Mutating a minibinder against a peptidase M23 domain-containing protein

Our target is a peptidase M23 domain-containing protein from Hyphomicrobiales, with this sequence: MRSASLLAAVLGPLLLQPVAGHAADCPEGVARPLPVKAPIEHRFGHRLHPVIGMAVFQPNMVFRTLSGQAVVTVRGGRVEPVEAARIGRFVRIRQRDGSELRYGPLSQLRVRAGRCVAAGARLGWTTSSPFTLALRRNGEWIDPAPLLGGVR

We start from a minibinder of 66 residues: MIHYFRITDLKKEGDDVFIELEDENGEIYTIETPHSEFEDVIKYLERKFGEGFSYDEEEVENILNQ

Predicted structure:
Amino acid sequence: MRSASLLAAVLGPLLLQPVAGHAADCPEGVARPLPVKAPIEHRFGHRLHPVIGMAVFQPNMVFRTLSGQAVVTVRGGRVEPVEAARIGRFVRIRQRDGSELRYGPLSQLRVRAGRCVAAGARLGWTTSSPFTLALRRNGEWIDPAPLLGGVR
Amino acid sequence: MIHYFRITDLKKEGDDVFIELEDENGEIYTIETPHSEFEDVIKYLERKFGEGFSYDEEEVENILNQ
Repeated sequence: MRSASLLAAVLGPLLLQPVAGHAADCPEGVARPLPVKAPIEHRFGHRLHPVIGMAVFQPNMVFRTLSGQAVVTVRGGRVEPVEAARIGRFVRIRQRDGSELRYGPLSQLRVRAGRCVAAGARLGWTTSSPFTLALRRNGEWIDPAPLLGGVR
Repeated sequence: MIHYFRITDLKKEGDDVFIELEDENGEIYTIETPHSEFEDVIKYLERKFGEGFSYDEEEVENILNQ
């Protein structure tokens, strides 16, 4: 059973819903805050993975965080079902165009699946593991950096 | 340090196989390999990470048999 793929797969509710007007869901906002006040450690792109020892593509933007830092949404949207992983929980926020921003790992979530959240809303707090941000659209990973203010 | 990698998606496009992995921190990585080298990549990961590397055996077998 694949964790992210099963949740992102065209499962029941998404397959059964008609294509509706994309502006009817949650407000997304125009502000583009950083999700966490921390330096960026890794960016979207190809690199040699130092542990695997092979060239990989890395969609995650990774931040050098301390445990217990506040995490906020970059864009508003609808909260998807929470993903549980070994090191914490991952929150996905769905946009009107069907794309999803994935945040985690987090502790003490401040959001519930199915609810709208505004841009800049508190999602939770970082763990002792590095915080990641990823963007998926139409089954493909896309660079999240253009969504962040002040990040090229 | 114990590293963990799980295959979260496999797909073949033409002669290339894309292996999506998730590590212990929830970070996502994709390895692109020619289909002819796919089995060797799986064996490499098994040898290197042992019990820290996991996948659905049926999914891997499906790719091997294409």

At the site, the binder's third strand pairs backbone to backbone with target Phe57. On one side, the binder's helix and first strand gather around a largely hydrophobic patch, target His49, Val51, Ile52 and Met54. On the other, glutamates of its second strand meet target Arg102, Arg136 and Trp141.

Nothing here has been measured; both the structures and the outcomes are computed predictions. We compare each variant with the best design so far, which I call the parent sequence, and every mutation is in the binder.

We begin with Glu20 to Tyr, which is predicted to be harmless. The glutamate, on the second strand, forms a salt bridge with target Arg136 and a hydrogen bond to target Trp141, while tyrosine finds no lasting partner. Binder Glu22 also loses its salt bridge with target Arg102. The contacts don't explain why these losses cost so little. The parent sequence stays.

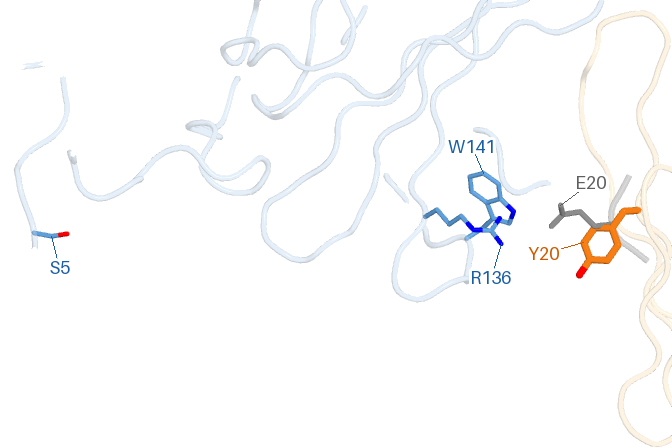
Glu20 to Tyr near target Arg136 and Trp141, with the old side chain gray, the new one orange and target residues blue. Only one of the repeated predictions is pictured each time, with dashes for its possible hydrogen bonds; only those that persist from model to model count as bonds in the text.

Phe49 to Tyr, in the helix, is predicted to be harmful. Phenylalanine rests against target Val51 and Ile52. Tyrosine stays on that valine and hydrogen bonds to its backbone, but both it and binder Lys48 come away from target Ile52. Covering the isoleucine may be worth more than a new polar contact, and we keep phenylalanine.

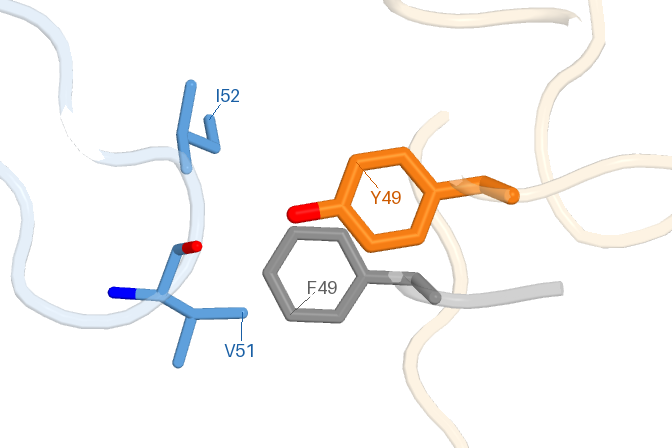
Phe49 to Tyr, beside target Val51 and Ile52.

For Glu27 to Gln, on the third strand, the predicted effect is very helpful. Both side chains lie against target Thr132, but glutamine adds a hydrogen bond to target Gln58. An amide has almost the shape of a carboxylate, yet it is uncharged and can donate hydrogen bonds, which probably suits this neutral, polar spot. This becomes the parent sequence.

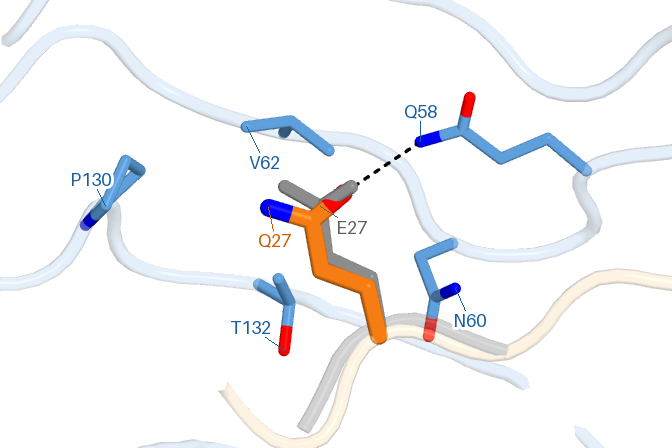
Glu27 to Gln, with target Gln58, Asn60 and Thr132.

Next come Glu13 to Lys and Asn25 to His, together predicted to be helpful. On the first strand, Glu13 has no regular partner, whereas lysine forms a salt bridge with target Glu140. In the loop, histidine preserves the asparagine's hydrogen bond to target Ser129 and lays its ring against that serine and target Pro130. Either the charge pairing or the added packing could be responsible. We carry both forward.

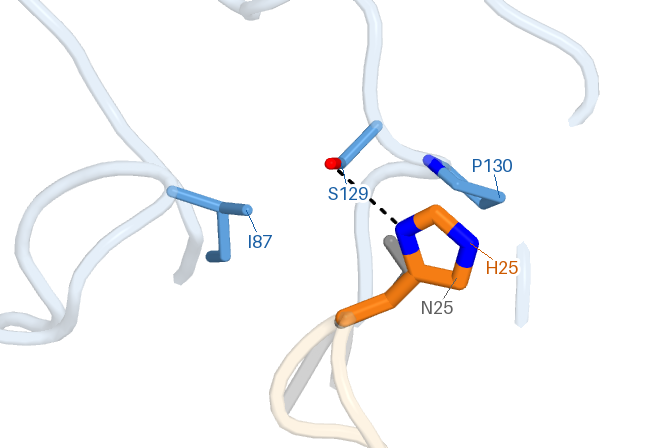
Asn25 to His, near target Ile87, Ser129 and Pro130.

Shortening Leu21 to Ala, on the second strand, is predicted to do harm. Leucine only grazes target Ile52, and alanine falls short of it. Elsewhere, binder Phe5 leaves target His49 and binder Val41 leaves target Met54, so the leucine may support the binding face from behind. It stays.

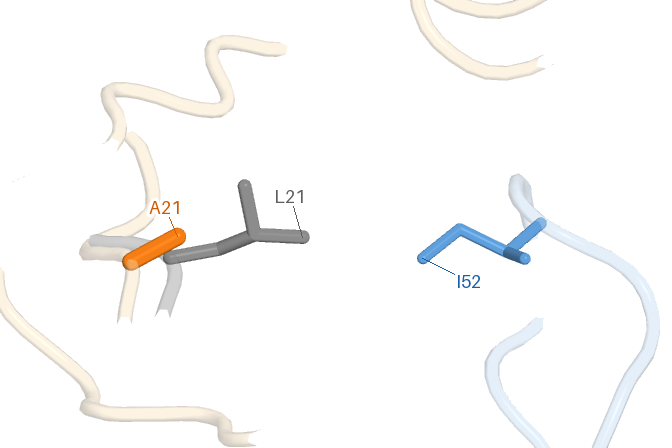
Leu21 to Ala, with target Ile52.

Glu24 to Asp looks harmless in the prediction. This loop glutamate brushes target Ile87, and aspartate brushes target Arg86 as well. The charge is the same and the contact remains marginal, so we have no reason to adopt it.

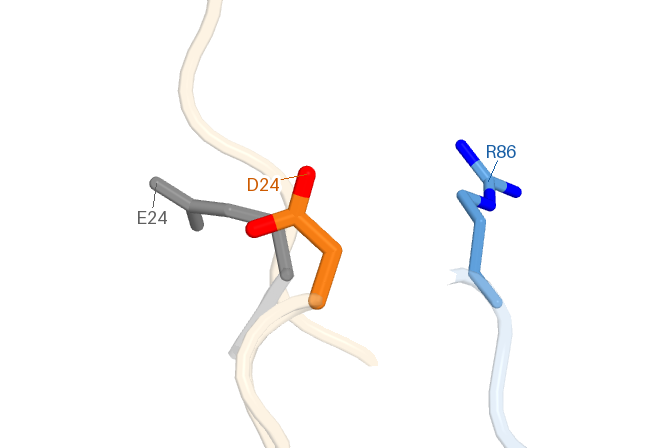
Glu24 to Asp, next to target Arg86.

When Glu24 to Asp comes with Ile28 to Pro, the pair is predicted to be harmful. On the third strand, isoleucine sits against target Pro59 and Trp141, and its backbone hydrogen bonds to target Asn60. Proline retains only the contact with target Pro59, and binder Lys13 and Glu20 lose their salt bridges. Since the aspartate alone is harmless, suspicion falls on proline, which lacks a backbone amide hydrogen and fits strands poorly. We keep neither.

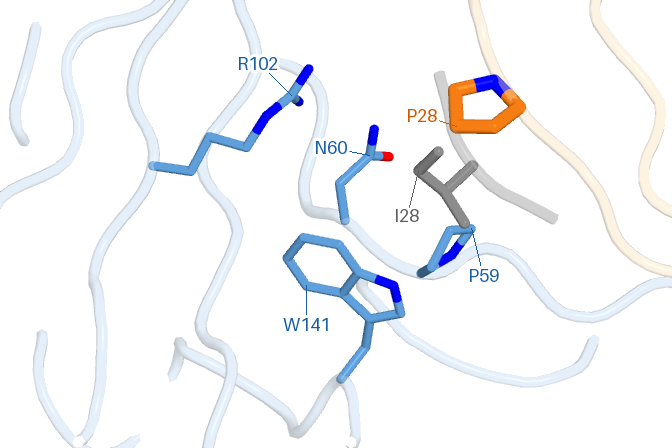
Ile28 to Pro, among target Pro59, Asn60, Arg102 and Trp141.

Lys11 to Arg, on the first strand, is predicted to make no real difference. Either residue hydrogen bonds to the backbone of target Gly139, and either puts a positive charge near target Arg136. Any repulsion presumably remains, and the parent sequence stands.

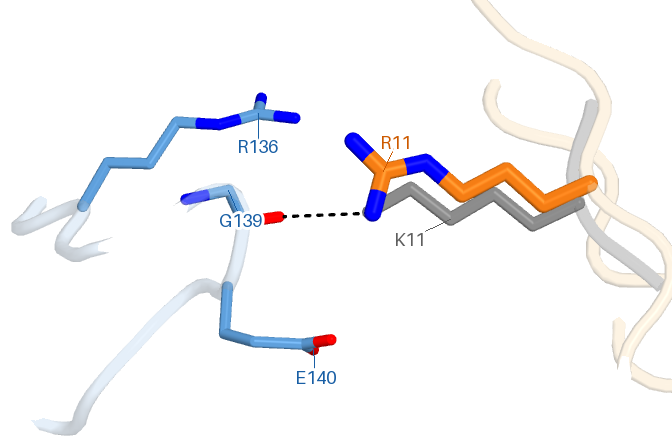
Lys11 to Arg, near target Arg136, Gly139 and Glu140.

Changing Thr30 to Ile is predicted to be helpful. Both residues pair with the backbone of target Phe57 and pack against that residue, and binder Glu20 now also leans on target Trp141. Isoleucine keeps the branched shape that strands favor while replacing a hydroxyl with hydrocarbon, plausibly a better match for an aromatic neighbor. It joins the parent sequence.

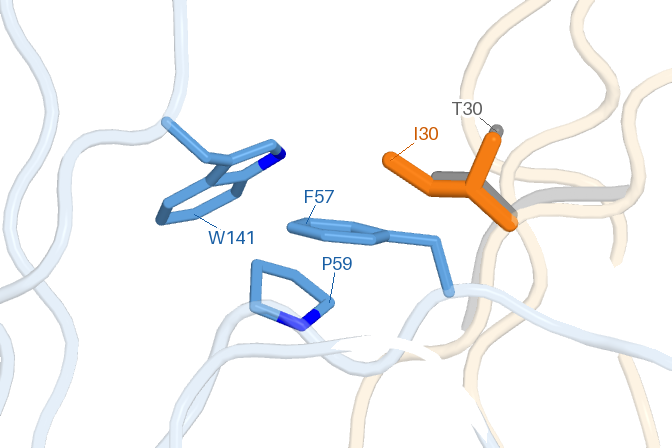
Thr30 to Ile, with target Phe57, Pro59 and Trp141.

With Glu24 to Tyr, the prediction is a harmless change. Glutamate only skims target Arg86 and Ile87, while the ring settles against both. The fuller contact brings no evident benefit, so glutamate stays.

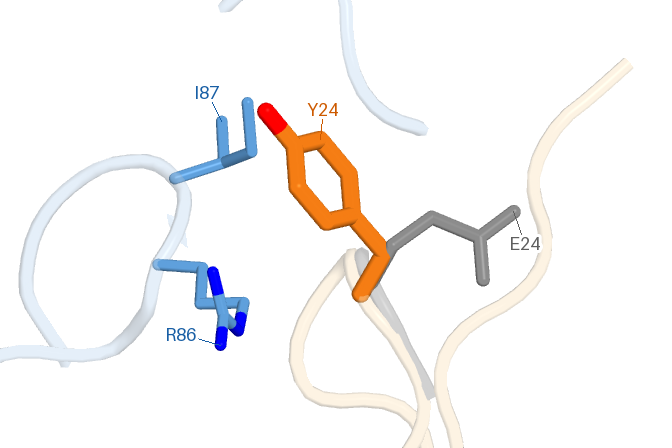
Glu24 to Tyr, beside target Arg86 and Ile87.

In the helix, Leu45 to Asp together with Lys48 to Glu is predicted to be very harmful. Leucine lightly touches target Ile52 and lysine lies against it, but neither acid holds a contact. Binder Phe49 also loses target Val51, and binder Gln27 loses its packing with target Thr132. Carboxylates are costly to remove from water and probably suit this hydrophobic patch badly, though we cannot divide the blame. Both are dropped.

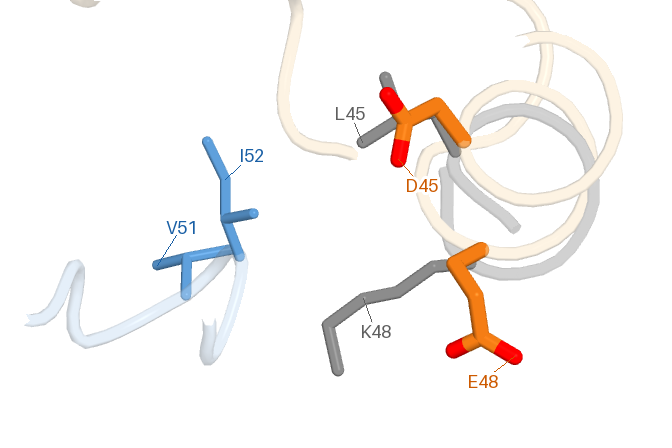
Leu45 to Asp and Lys48 to Glu, near target Val51 and Ile52.

Phe18 to Tyr, on the second strand, is expected to be harmless. Neither ring engages the target, so the added hydroxyl seems to have little to offer, and we leave it out.

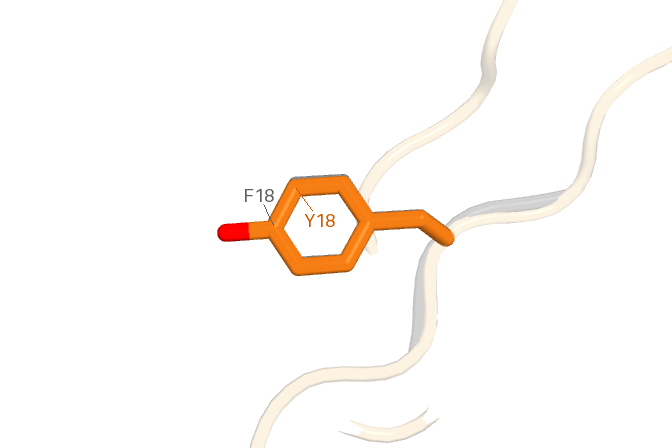
Phe18 to Tyr, with no target residue close enough to draw.

The prediction for Tyr4 to Met is also neutral. This loop tyrosine rests on target Arg86, which methionine hardly reaches. That packing appears dispensable, but with nothing gained we retain tyrosine.

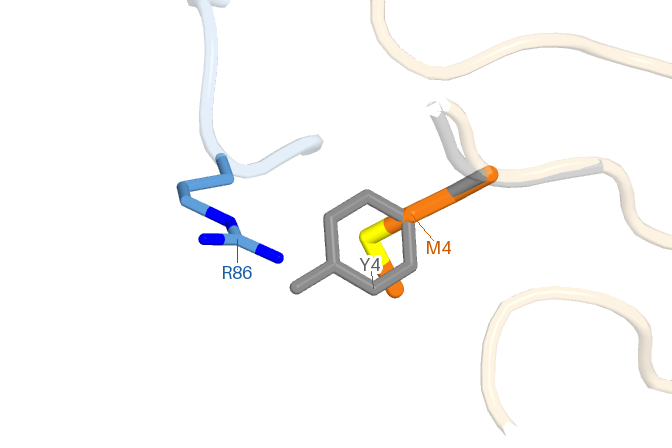
Tyr4 to Met, with target Arg86.

Next door, Phe5 to Thr is predicted to be harmful. From the first strand, the ring reaches target His49 and Ile52, and the smaller threonine reaches neither. Packing loosens farther away too, including that of binder Val41 with target Met54. The patch seems to need hydrophobic bulk here, and phenylalanine remains.

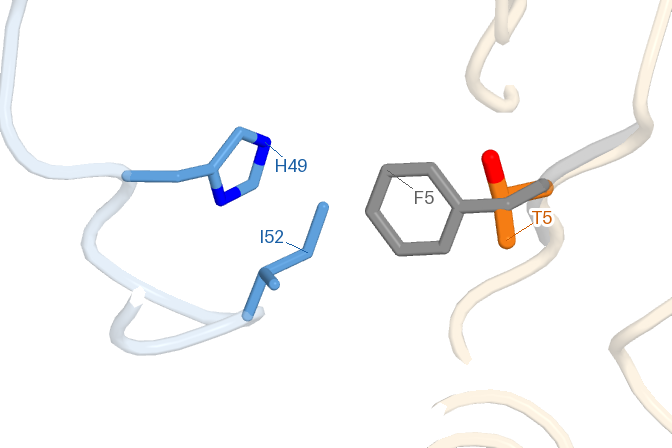
Phe5 to Thr, beside target His49 and Ile52.

Asp9 to Ser, on the same strand, has a harmless predicted effect. Aspartate is only in glancing contact with target Arg136, without a salt bridge, so serine probably gives up little by losing touch. The parent sequence is unchanged.

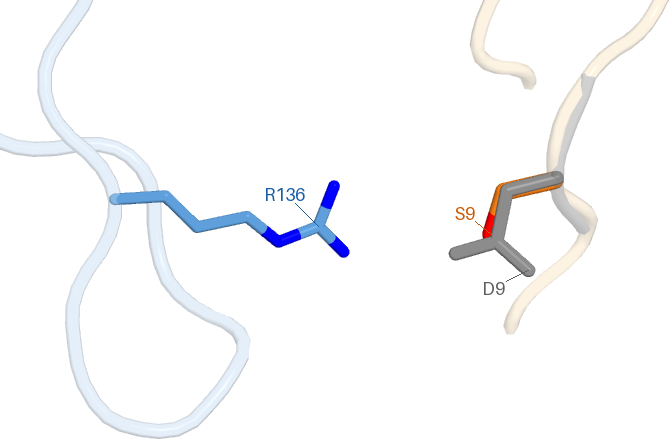
Asp9 to Ser, near target Arg136.

Glu24 to Asp returns, now with Ile30 in the binder, and again it is predicted to be harmless. Both acids just brush target Arg86 and Ile87. Binder Ile30 picks up contact with target Pro59, to no clear advantage, and we stay with glutamate.

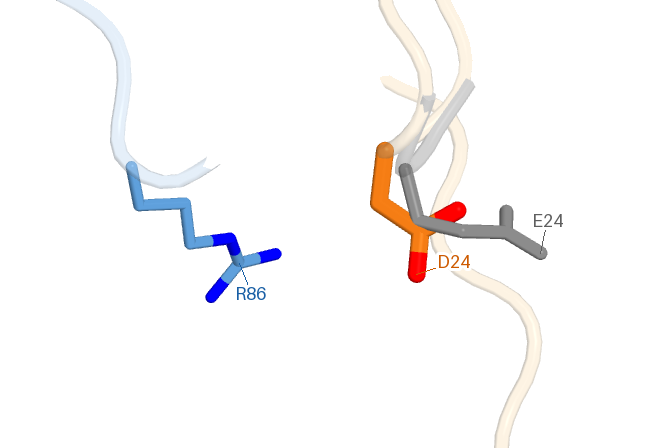
Glu24 to Asp, shown with target Arg86.

Combining Glu20 to Thr with Ile30 to Tyr is predicted to be very harmful. Threonine gives up the glutamate's contacts with target Arg136 and Trp141. Tyrosine keeps the pairing with target Phe57, spreads over target Pro59 and Trp141, and hydrogen bonds to that tryptophan. Meanwhile binder Phe5 loses target His49, and binder Lys11 loses target Gly139. Replacing Glu20 is tolerated in the starting design, so the bulky ring at position 30 may be shifting the binder, but neither mutation is tested alone. We take neither.

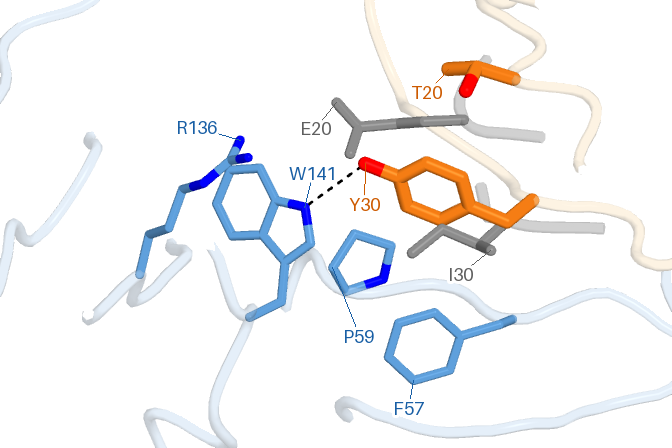
Glu20 to Thr and Ile30 to Tyr, among target Phe57, Pro59, Arg136 and Trp141.

Glu20 to Lys with Tyr29 to Ala is likewise predicted to do great harm. Tyrosine, on the third strand, spans target His49, Val56 and Gln58, and alanine keeps only the valine. Lysine loses the glutamate's contacts with target Arg136 and Trp141, and binder Lys13 parts from target Glu140. Lost aromatic packing and a reversed charge facing the arginine could both contribute. The variant is set aside.

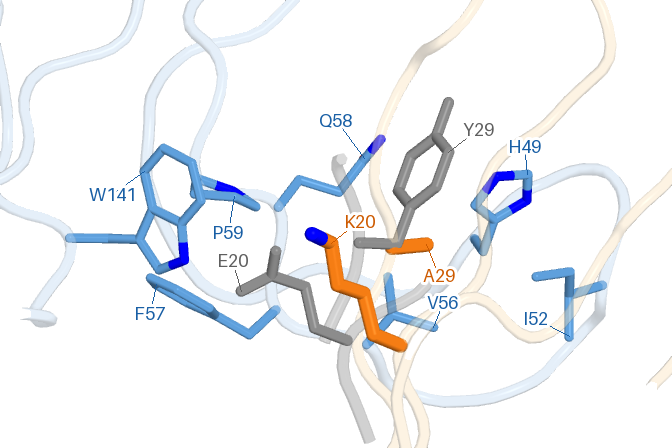
Glu20 to Lys and Tyr29 to Ala, with target His49, Val56, Gln58 and Trp141.

The best design therefore carries Glu13 to Lys, Asn25 to His, Glu27 to Gln and Thr30 to Ile. It is predicted to be far better than the start, and its interface is modelled with confidence.

Here is its sequence: MIHYFRITDLKKKGDDVFIELEDEHGQIYIIETPHSEFEDVIKYLERKFGEGFSYDEEEVENILNQ

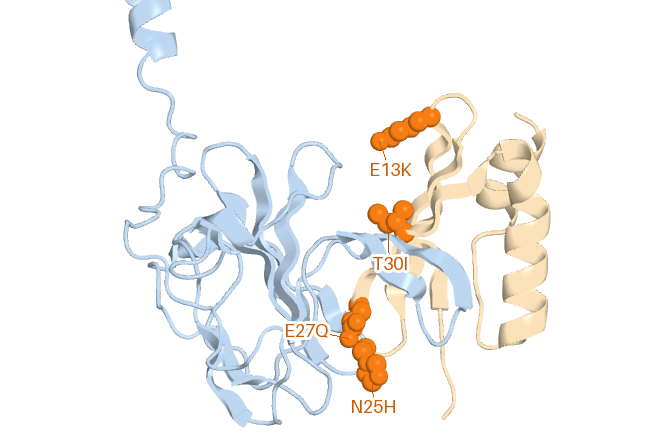
The whole final complex, with the target pale blue, the binder pale orange and the side chains that differ from the start as orange spheres.

So what does this target want? The predictions favor a binder strand paired with target Phe57, bearing a neutral amide at position 27 for target Gln58 and a branched hydrophobic residue at 30. Binder Ile28 and Tyr29 supply the packing between them, although the evidence for both comes from double mutations. Around target Ile52, the predictions favor hydrophobic cover from binder Phe5 and Phe49, supported by Leu21 and probably by Leu45 or the long chain of Lys48.

At the edges, they favor binder Lys13 facing target Glu140 and binder His25 beside target Ser129, taken as a pair. Binder Glu20 complements target Arg136, but is not shown to be essential. Binder positions 4, 9, 11, 18 and 24 tolerate the mutations tried.

The predictions argue against proline in the pairing strand, acids or an added hydroxyl on the helix where it meets the hydrophobic patch, and shrinking the large side chains around that patch. They also caution against replacing binder Glu20 while enlarging position 30 or trimming position 29. New contacts alone are no guarantee, and the favored designs keep both the strand pairing and the hydrophobic cover intact.